Side-chain edits in a nanobody directed at a Pasteurellaceae R3H domain-containing protein

The target was an R3H domain-containing protein from Pasteurellaceae, and the sequence used may represent only one domain of it. The site considered was a mostly helical surface bordered by a few loop residues. All structures and outcomes below were computed, and none was tested experimentally.

Target sequence: MNKALSVMTELSRLPISTQRRFIHEIAREFSQGKIPLHSSILPRYDELNHNEKRTFYFVLMEHMEKDDVGRSLIK

Starting nanobody sequence: QVQLQESGGGLVQAGGSLRLSCAASERLSSIEYVGWFRQAPGREREFLAQIQLRDGSTYYAESVKDRTTISRDNAKNTVYLEMNNLNADDTGIYFCAALVRRPSRGGRLVAYWGQGTQVTVSS

Here is the predicted structure of the unmutated complex.
Amino acid sequence: MNKALSVMTELSRLPISTQRRFIHEIAREFSQGKIPLHSSILPRYDELNHNEKRTFYFVLMEHMEKDDVGRSLIK
Amino acid sequence: QVQLQESGGGLVQAGGSLRLSCAASERLSSIEYVGWFRQAPGREREFLAQIQLRDGSTYYAESVKDRTTISRDNAKNTVYLEMNNLNADDTGIYFCAALVRRPSRGGRLVAYWGQGTQVTVSS
Repeated sequence: MNKALSVMTELSRLPISTQRRFIHEIAREFSQGKIPLHSSILPRYDELNHNEKRTFYFVLMEHMEKDDVGRSLIK
Repeated sequence: QVQLQESGGGLVQAGGSLRLSCAASERLSSIEYVGWFRQAPGREREFLAQIQLRDGSTYYAESVKDRTTISRDNAKNTVYLEMNNLNADDTGIYFCAALVRRPSRGGRLVAYWGQGTQVTVSS
């Protein structure tokens, strides 16, 4: 089972405004050189280890590039 | 748009080493982070190493940190991955990715991925 894909799928099922809030929070922390350890918005994120969280960041930022309106296209 | 091209893959014997290159279409000074990943068939992409280009700081996945080095050459707009003591589990497609701050996105980081280079470790 691909944990990062499963977490992304769960994110894609949240309301769009919630998805945007999560993405903004995560991207902000990463732009400060940090990898957040916890998320109250997406609890499954906490299940990822540090390496999985870094993979998740890079893949998530790719999805944001493909959706200029800020919507997650996690499929 | 940042374009990335990986090179240096191929067939390597177990116990050997690889040195991969990630050539960027922009100056490295315009890129915040470069990461290296790999993907074996049927598995998710696995993070290997990251370099922050502003200050040169690095971070490595624990499983490979003892045999892996990420580095850069600003003059060539290229980031490198070296990995020693290879084994069959290192077989896969190796990707580099760049995180770039885009002013049009309120300074948000955006990721660009290379197309990957195949590394096959024979035993």

Residues were numbered sequentially along each chain, not by an antibody scheme. Each trial edited the nanobody and was compared with the incumbent, the best design up to that point. The starting design could not be placed reliably on the target.

Trial 1 combined Gln50Phe in CDR2 with Arg101Ser in CDR3. With Gln50Phe/Arg101Ser built in, the target was predicted to find the nanobody a looser partner. The pair added an aromatic ring and removed a positive charge, but neither design had a dependable pose from which to explain the decline.

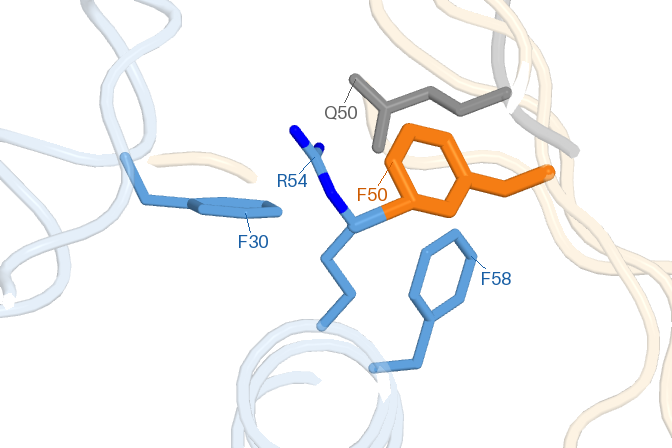
Gln50Phe near target Phe30, Arg54 and Phe58, with the old side chain gray, the new one orange and target residues blue, as in all close-ups. Dashes in these pictures mark polar contacts in a single prediction; only those that persist from model to model count as bonds in the text.

In trial 2, the Gln52Ser/Ala111Gln variant looked like a worse binder than the incumbent in the prediction. It shortened a polar side chain in CDR2 and lengthened a small one in CDR3. The pose remained uncertain, and the pair was dropped.

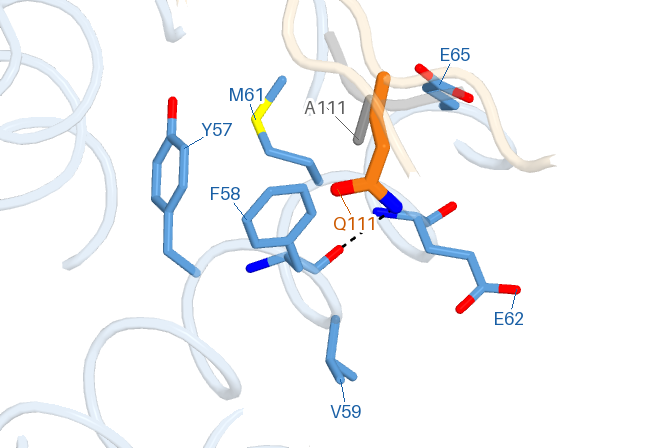
Ala111Gln near target Tyr57, Phe58, Val59, Met61, Glu62 and Glu65.

Upon Gly35His in trial 3, the complex was expected to form less readily. An imidazole ring at the end of CDR1 needs room that glycine does not, but without a reliable pose no clash could be established.

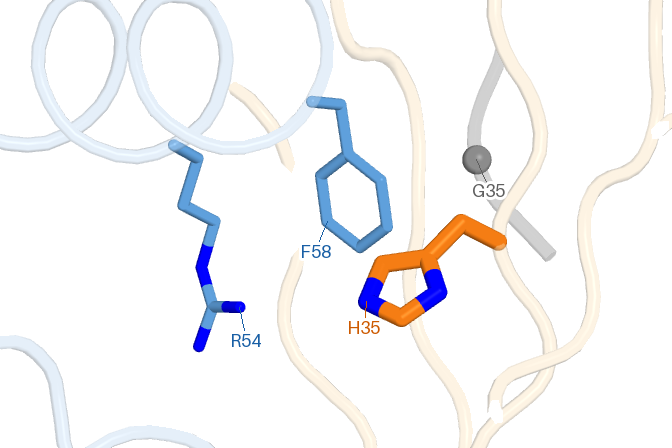
Gly35His near target Arg54 and Phe58.

Trial 4 introduced Tyr112His in CDR3, which was predicted to leave the nanobody about as tight a partner as before. The smaller, more polar ring did not settle the pose, and tyrosine was retained.

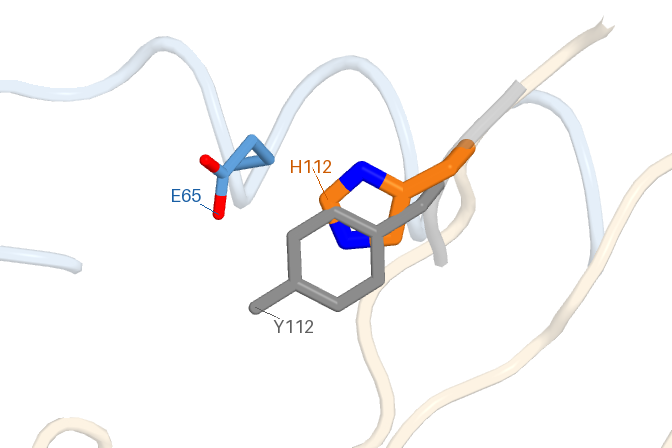
Tyr112His near target Glu65.

The Tyr33Leu/Leu99Val variant of trial 5 looked neither better nor worse than the incumbent in modelled binding. It placed smaller aliphatic side chains in CDR1 and CDR3. With the pose still unresolved, the tie said little about either position, and the starting design stayed.

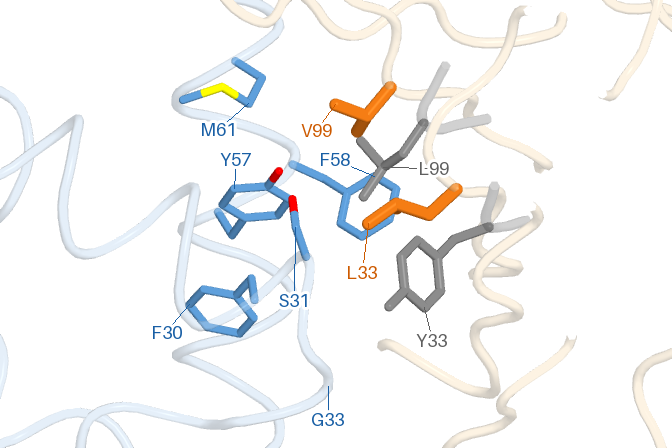
Tyr33Leu/Leu99Val near target Phe30, Ser31, Gly33, Tyr57, Phe58 and Met61.

Upon Arg108Ile in CDR3, in trial 6, the complex was predicted to form far more readily. A credible pose appeared, with the isoleucine resting against target Ala27. A compact hydrocarbon side chain probably suited this nonpolar helical patch better than a long, charged one that is costly to bury. The variant became the incumbent.

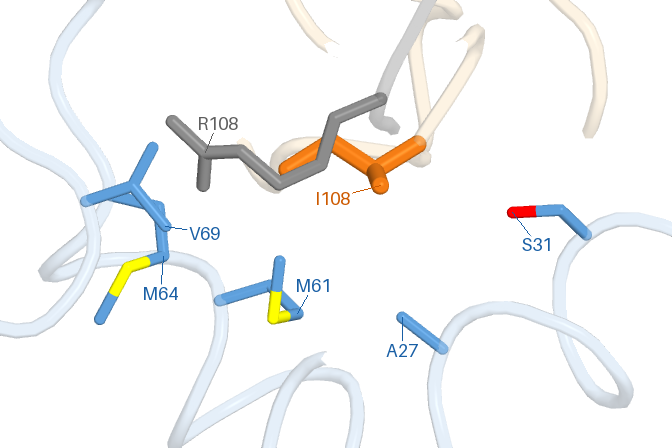
Arg108Ile near target Ala27, Ser31, Met61, Met64 and Val69.

Trial 7 made Tyr33Asn in CDR1, and the target was expected to find this nanobody a much looser partner. The tyrosine had only grazed target Phe30, Gln32 and Gly33, and the asparagine kept no consistent contact. The nanobody gained contacts through residues 47, 50 and 59, but its Ile108 left target Ala27 and its CDR3 lost hydrogen bonds to target Ser31 and Tyr57. The ring may therefore have supported the pose more than its light contacts suggested.

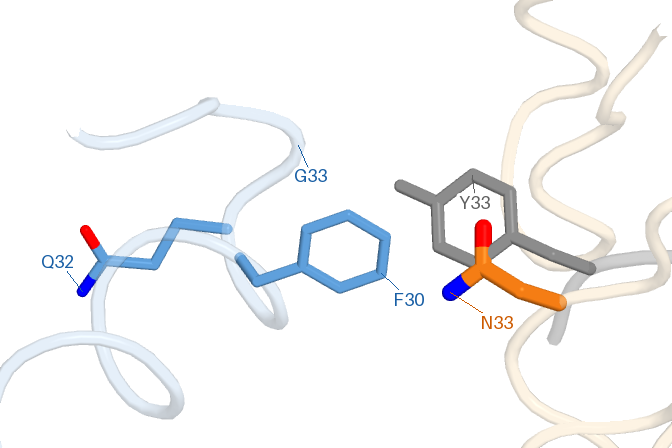
Tyr33Asn near target Phe30, Gln32 and Gly33.

In trial 8, the Tyr59Phe/Val110Ala variant was modelled as a worse binder than the incumbent. CDR2 residue 59 lay against target Arg54 with or without its hydroxyl, while the glancing contact of CDR3 residue 110 moved from target Met61 and Met64 to Glu65. Salt bridges formed to target Glu62 and Glu65, but the nanobody's Ala111 and Trp113 lost contacts with target Phe58, and Ala111 lost its backbone hydrogen bond to target Met61. The new ion pairs apparently did not compensate.

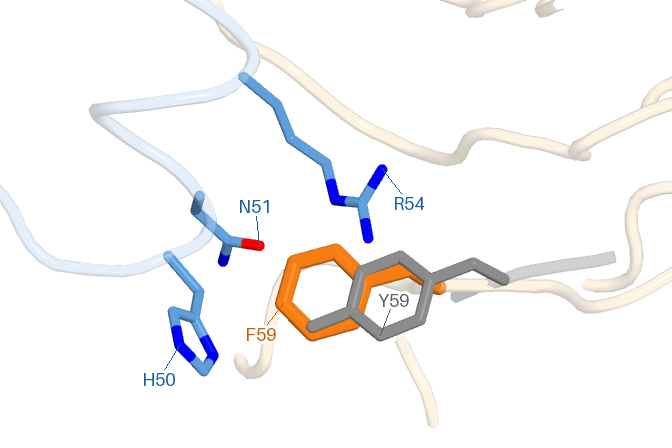
Tyr59Phe near target His50, Asn51 and Arg54.

Upon Val110Thr in trial 9, the computed complex formed far less readily. This CDR3 edit exchanged a methyl for a hydroxyl with little change in size. Valine had brushed target Met61 and Met64, whereas threonine sat against Glu65. As in trial 7, the nanobody's Ile108 left target Ala27 and the hydrogen bonds to target Ser31 and Tyr57 disappeared, suggesting that the added polarity displaced the loop.

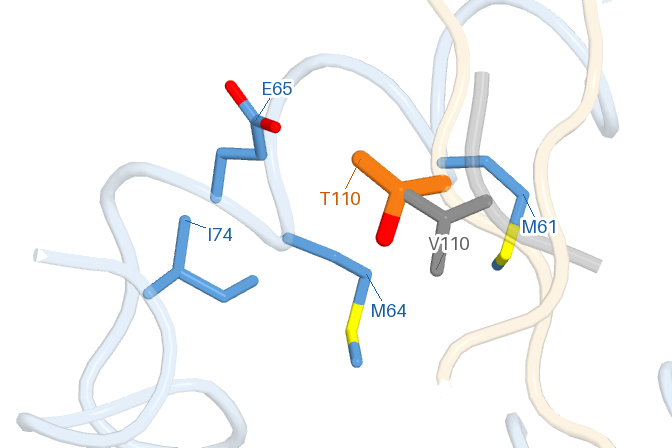
Val110Thr near target Met61, Met64, Glu65 and Ile74.

Trial 10 placed Ala97Pro at the base of CDR3, giving the target what was predicted to be a looser partner. Both residues packed against target Phe58, but the nanobody's Trp113 lost contact with target Val59, and new contacts with target Arg54, Glu62 and Met64 did not make up the difference. Proline restricts the backbone and may have distorted the foot of the loop.

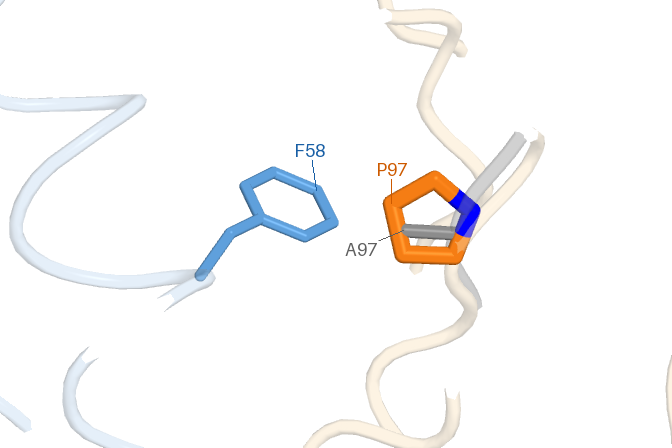
Ala97Pro beside target Phe58.

The Ala111Tyr variant of trial 11 looked like a far worse binder in the prediction. This CDR3 alanine had nestled against target Phe58 and Met61, close enough for a backbone-to-backbone hydrogen bond with Met61. With tyrosine there was no longer a trustworthy pose, most likely because so close an approach left no room for a ring.

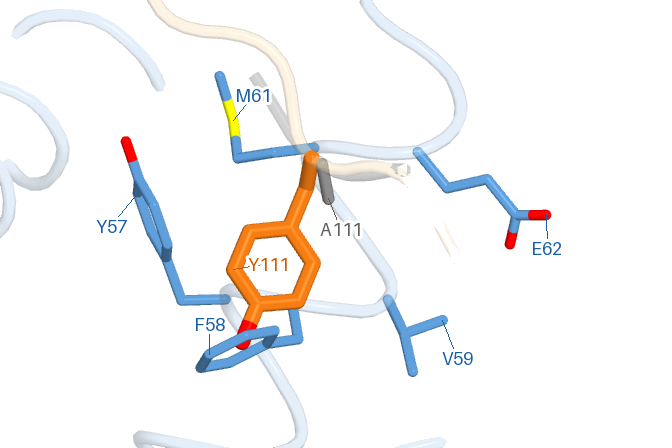
Ala111Tyr laid onto the earlier design's pose, near target Tyr57, Phe58, Val59, Met61 and Glu62.

Upon Gln52Lys in CDR2, in trial 12, the complex was expected to form more readily. The edit added a positive charge, but neither side chain touched the target consistently, so the contacts did not explain the gain. Lys52 was carried forward.

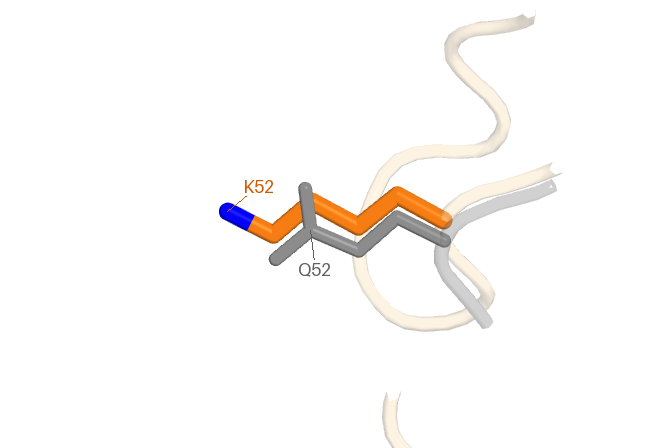
Gln52Lys, with no target residue close enough to be drawn.

Trial 13 paired Tyr33Phe in CDR1 with Leu109Pro in CDR3, and the target was predicted to find the result a tighter partner. Where the tyrosine had skimmed target Gly33, the phenylalanine packed against Phe30 and Ser31. Leu109 had lain against target Ser31 and Tyr57 and bonded to both through its backbone; proline gave up those bonds and rested on Tyr57 and Met61. Elsewhere, the nanobody's Leu99 reached target Phe30, its Lys52 bonded to the target Ser31 backbone and its Glu44 met target Lys3, although other contacts, including that with target Ala27, were lost. Better nonpolar packing plausibly outweighed the losses, but the two edits could not be credited separately. Both were kept.

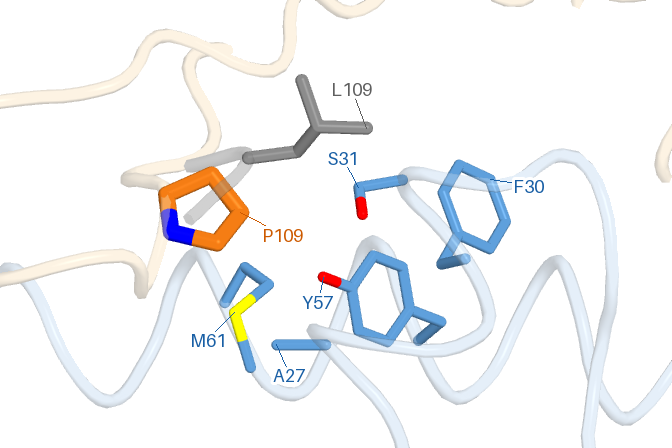
Leu109Pro near target Ala27, Phe30, Ser31, Tyr57 and Met61.

In trial 14, the Phe33Trp/Pro109Arg variant was modelled as a far worse binder than the incumbent. The larger CDR1 ring moved from target Phe30 and Ser31 to Gly33, and the CDR3 arginine kept target Met61 but not Tyr57. The nanobody's Leu99 and Ile108 lost target Phe30 and Met61, respectively, and its Glu44 came near the like-charged target Glu52. The added bulk and charge together seemed to disrupt the hydrophobic core of the interface.

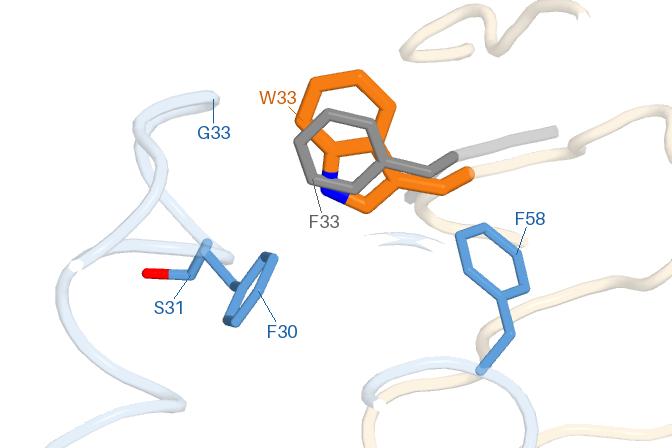
Phe33Trp near target Phe30, Ser31, Gly33 and Phe58.

Upon Leu99Lys/Ile108Leu in trial 15, both in CDR3, the complex was predicted to form far less readily. Leu99 had packed among target Phe30, Tyr57, Phe58 and Met61, of which lysine retained only Tyr57. Residue 108 slid from target Ile23, His24 and Met61 to Arg20, His24 and Met64, and neighboring glycines made new backbone hydrogen bonds. A charge in the hydrophobic cluster was the likelier cause, although it was not tested alone.

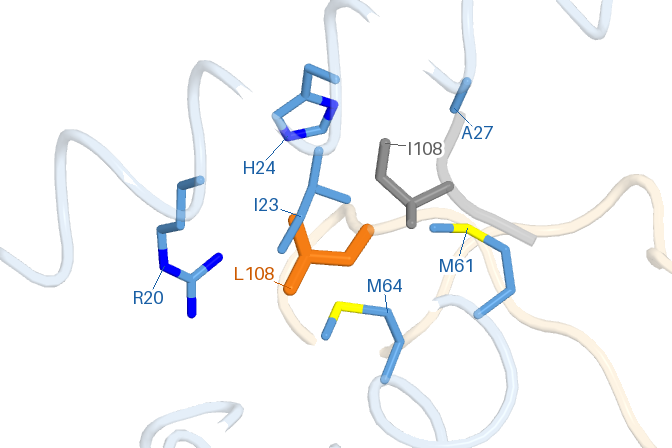
Ile108Leu near target Arg20, Ile23, His24, Ala27, Met61 and Met64.

Trial 16 introduced Ser104Asp/Arg105Thr in CDR3, and the target was expected to find this nanobody a tighter partner. Ser104 had made no lasting contact, while the aspartate just reached target Lys75, a complementary charge. Arg105 had brushed target Met61, Met64 and Glu65, whereas threonine packed against Ile74. The nanobody's Ile108 returned to target Ala27 and left Met61, and its Pro109 loosened from target Tyr57 and Met61. The loop may have seated better against the target's C-terminal end, and both edits were adopted.

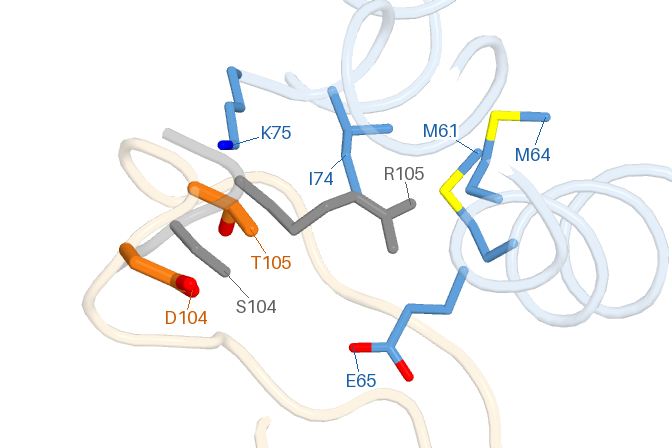
Ser104Asp/Arg105Thr near target Met61, Met64, Glu65, Ile74 and Lys75.

The Leu99Gly/Pro109Thr variant of trial 17, again in CDR3, looked like a far worse binder in the prediction. Glycine reduced the leucine's packing among target Phe30, Tyr57, Phe58 and Met61 to a light touch on Phe58. Threonine replaced the proline's faint contacts with a backbone hydrogen bond to target Tyr57. The nanobody's Phe33 shifted toward target Tyr57 and Phe58, as if filling the vacancy, and contacts with target Ser31 and Arg54 were lost. As in trial 15, the result pointed to Leu99 as an anchor without isolating it.

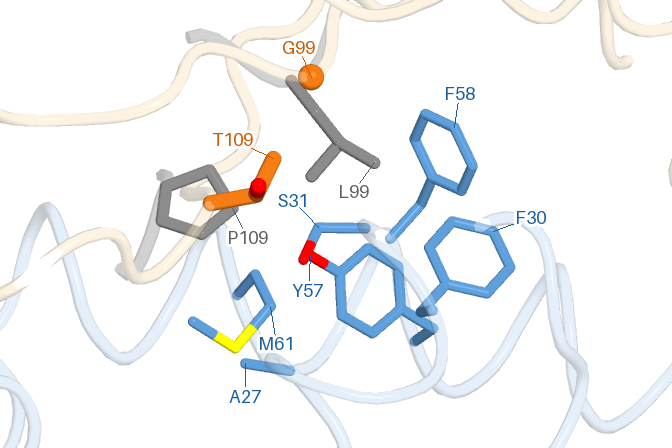
Leu99Gly/Pro109Thr near target Ala27, Phe30, Ser31, Tyr57, Phe58 and Met61.

Upon Phe33Val/Thr105Asn in trial 18, the modelled complex formed less readily. In CDR1, valine only grazed target Phe30 and Phe58, where phenylalanine had packed against Phe30 and Ser31, and the nanobody's Gln50 lost its packing on target Arg54. CDR3 residue 105 stayed against target Ile74, so the missing ring was the more plausible cause.

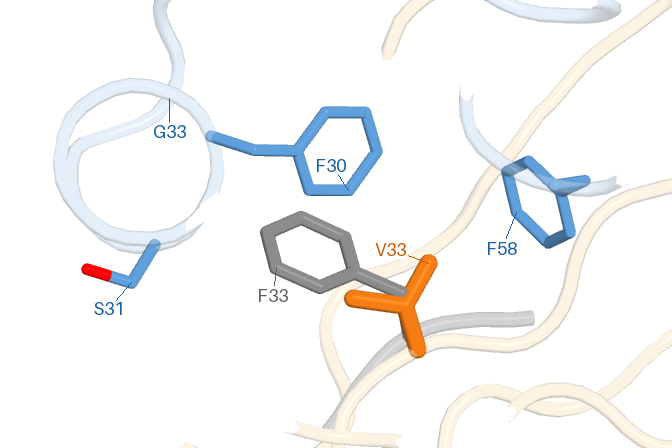
Phe33Val near target Phe30, Ser31, Gly33 and Phe58.

The best design overall was that of trial 16, carrying Tyr33Phe/Gln52Lys/Ser104Asp/Arg105Thr/Arg108Ile/Leu109Pro. It was predicted to bind far better than the starting design, with a confidently modelled interface.

Final nanobody sequence: QVQLQESGGGLVQAGGSLRLSCAASERLSSIEFVGWFRQAPGREREFLAQIKLRDGSTYYAESVKDRTTISRDNAKNTVYLEMNNLNADDTGIYFCAALVRRPDTGGIPVAYWGQGTQVTVSS

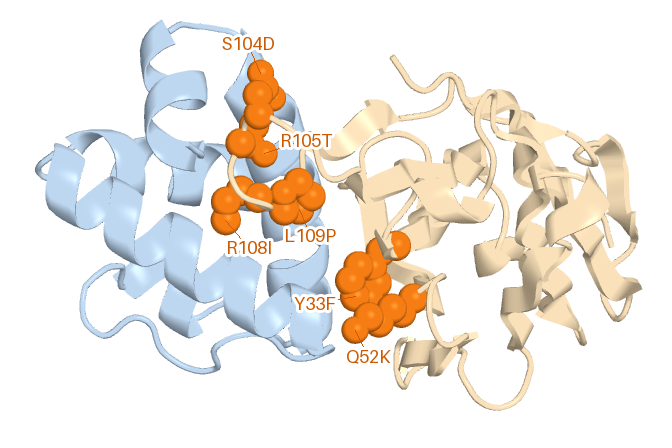
The whole final complex, with the target pale blue, the nanobody pale orange and side chains that differ from the start as orange spheres.

Taken together, the predictions favored nonpolar side chains fitted closely to the target's Phe30, Tyr57, Phe58 and Met61. The nanobody supplied leucine at 99 in the middle of this cluster, phenylalanine at 33 on its edge, and alanines at 97 and 111 against target Phe58, supported by framework Phe37 and Trp113. Isoleucine at 108, the one edit that produced a pose by itself, finally covered target His24, Ala27 and Ile74. Valine was preferred to threonine at 110, while Pro109, Asp104 and Thr105 were favored only as members of pairs.

Polar contacts surrounded this core. The nanobody's Gln50 bonded to target Arg54, against which its Phe47 and Tyr59 also packed, and its Lys52 and Glu44 bonded to the target backbone at Ser31 and at Asn2 and Lys3, respectively. Its Arg102 and Tyr112 engaged target Glu65, and its Trp113 bonded to target Glu62.

The predictions argued against a bulky residue at 111, proline at 97, arginine at 108 and asparagine at 33. From paired edits, they also cautioned against lysine or glycine at 99, tryptophan or valine at 33, and arginine or threonine at 109. New salt bridges and hydrogen bonds did not rescue predicted binding in variants that gave up central packing.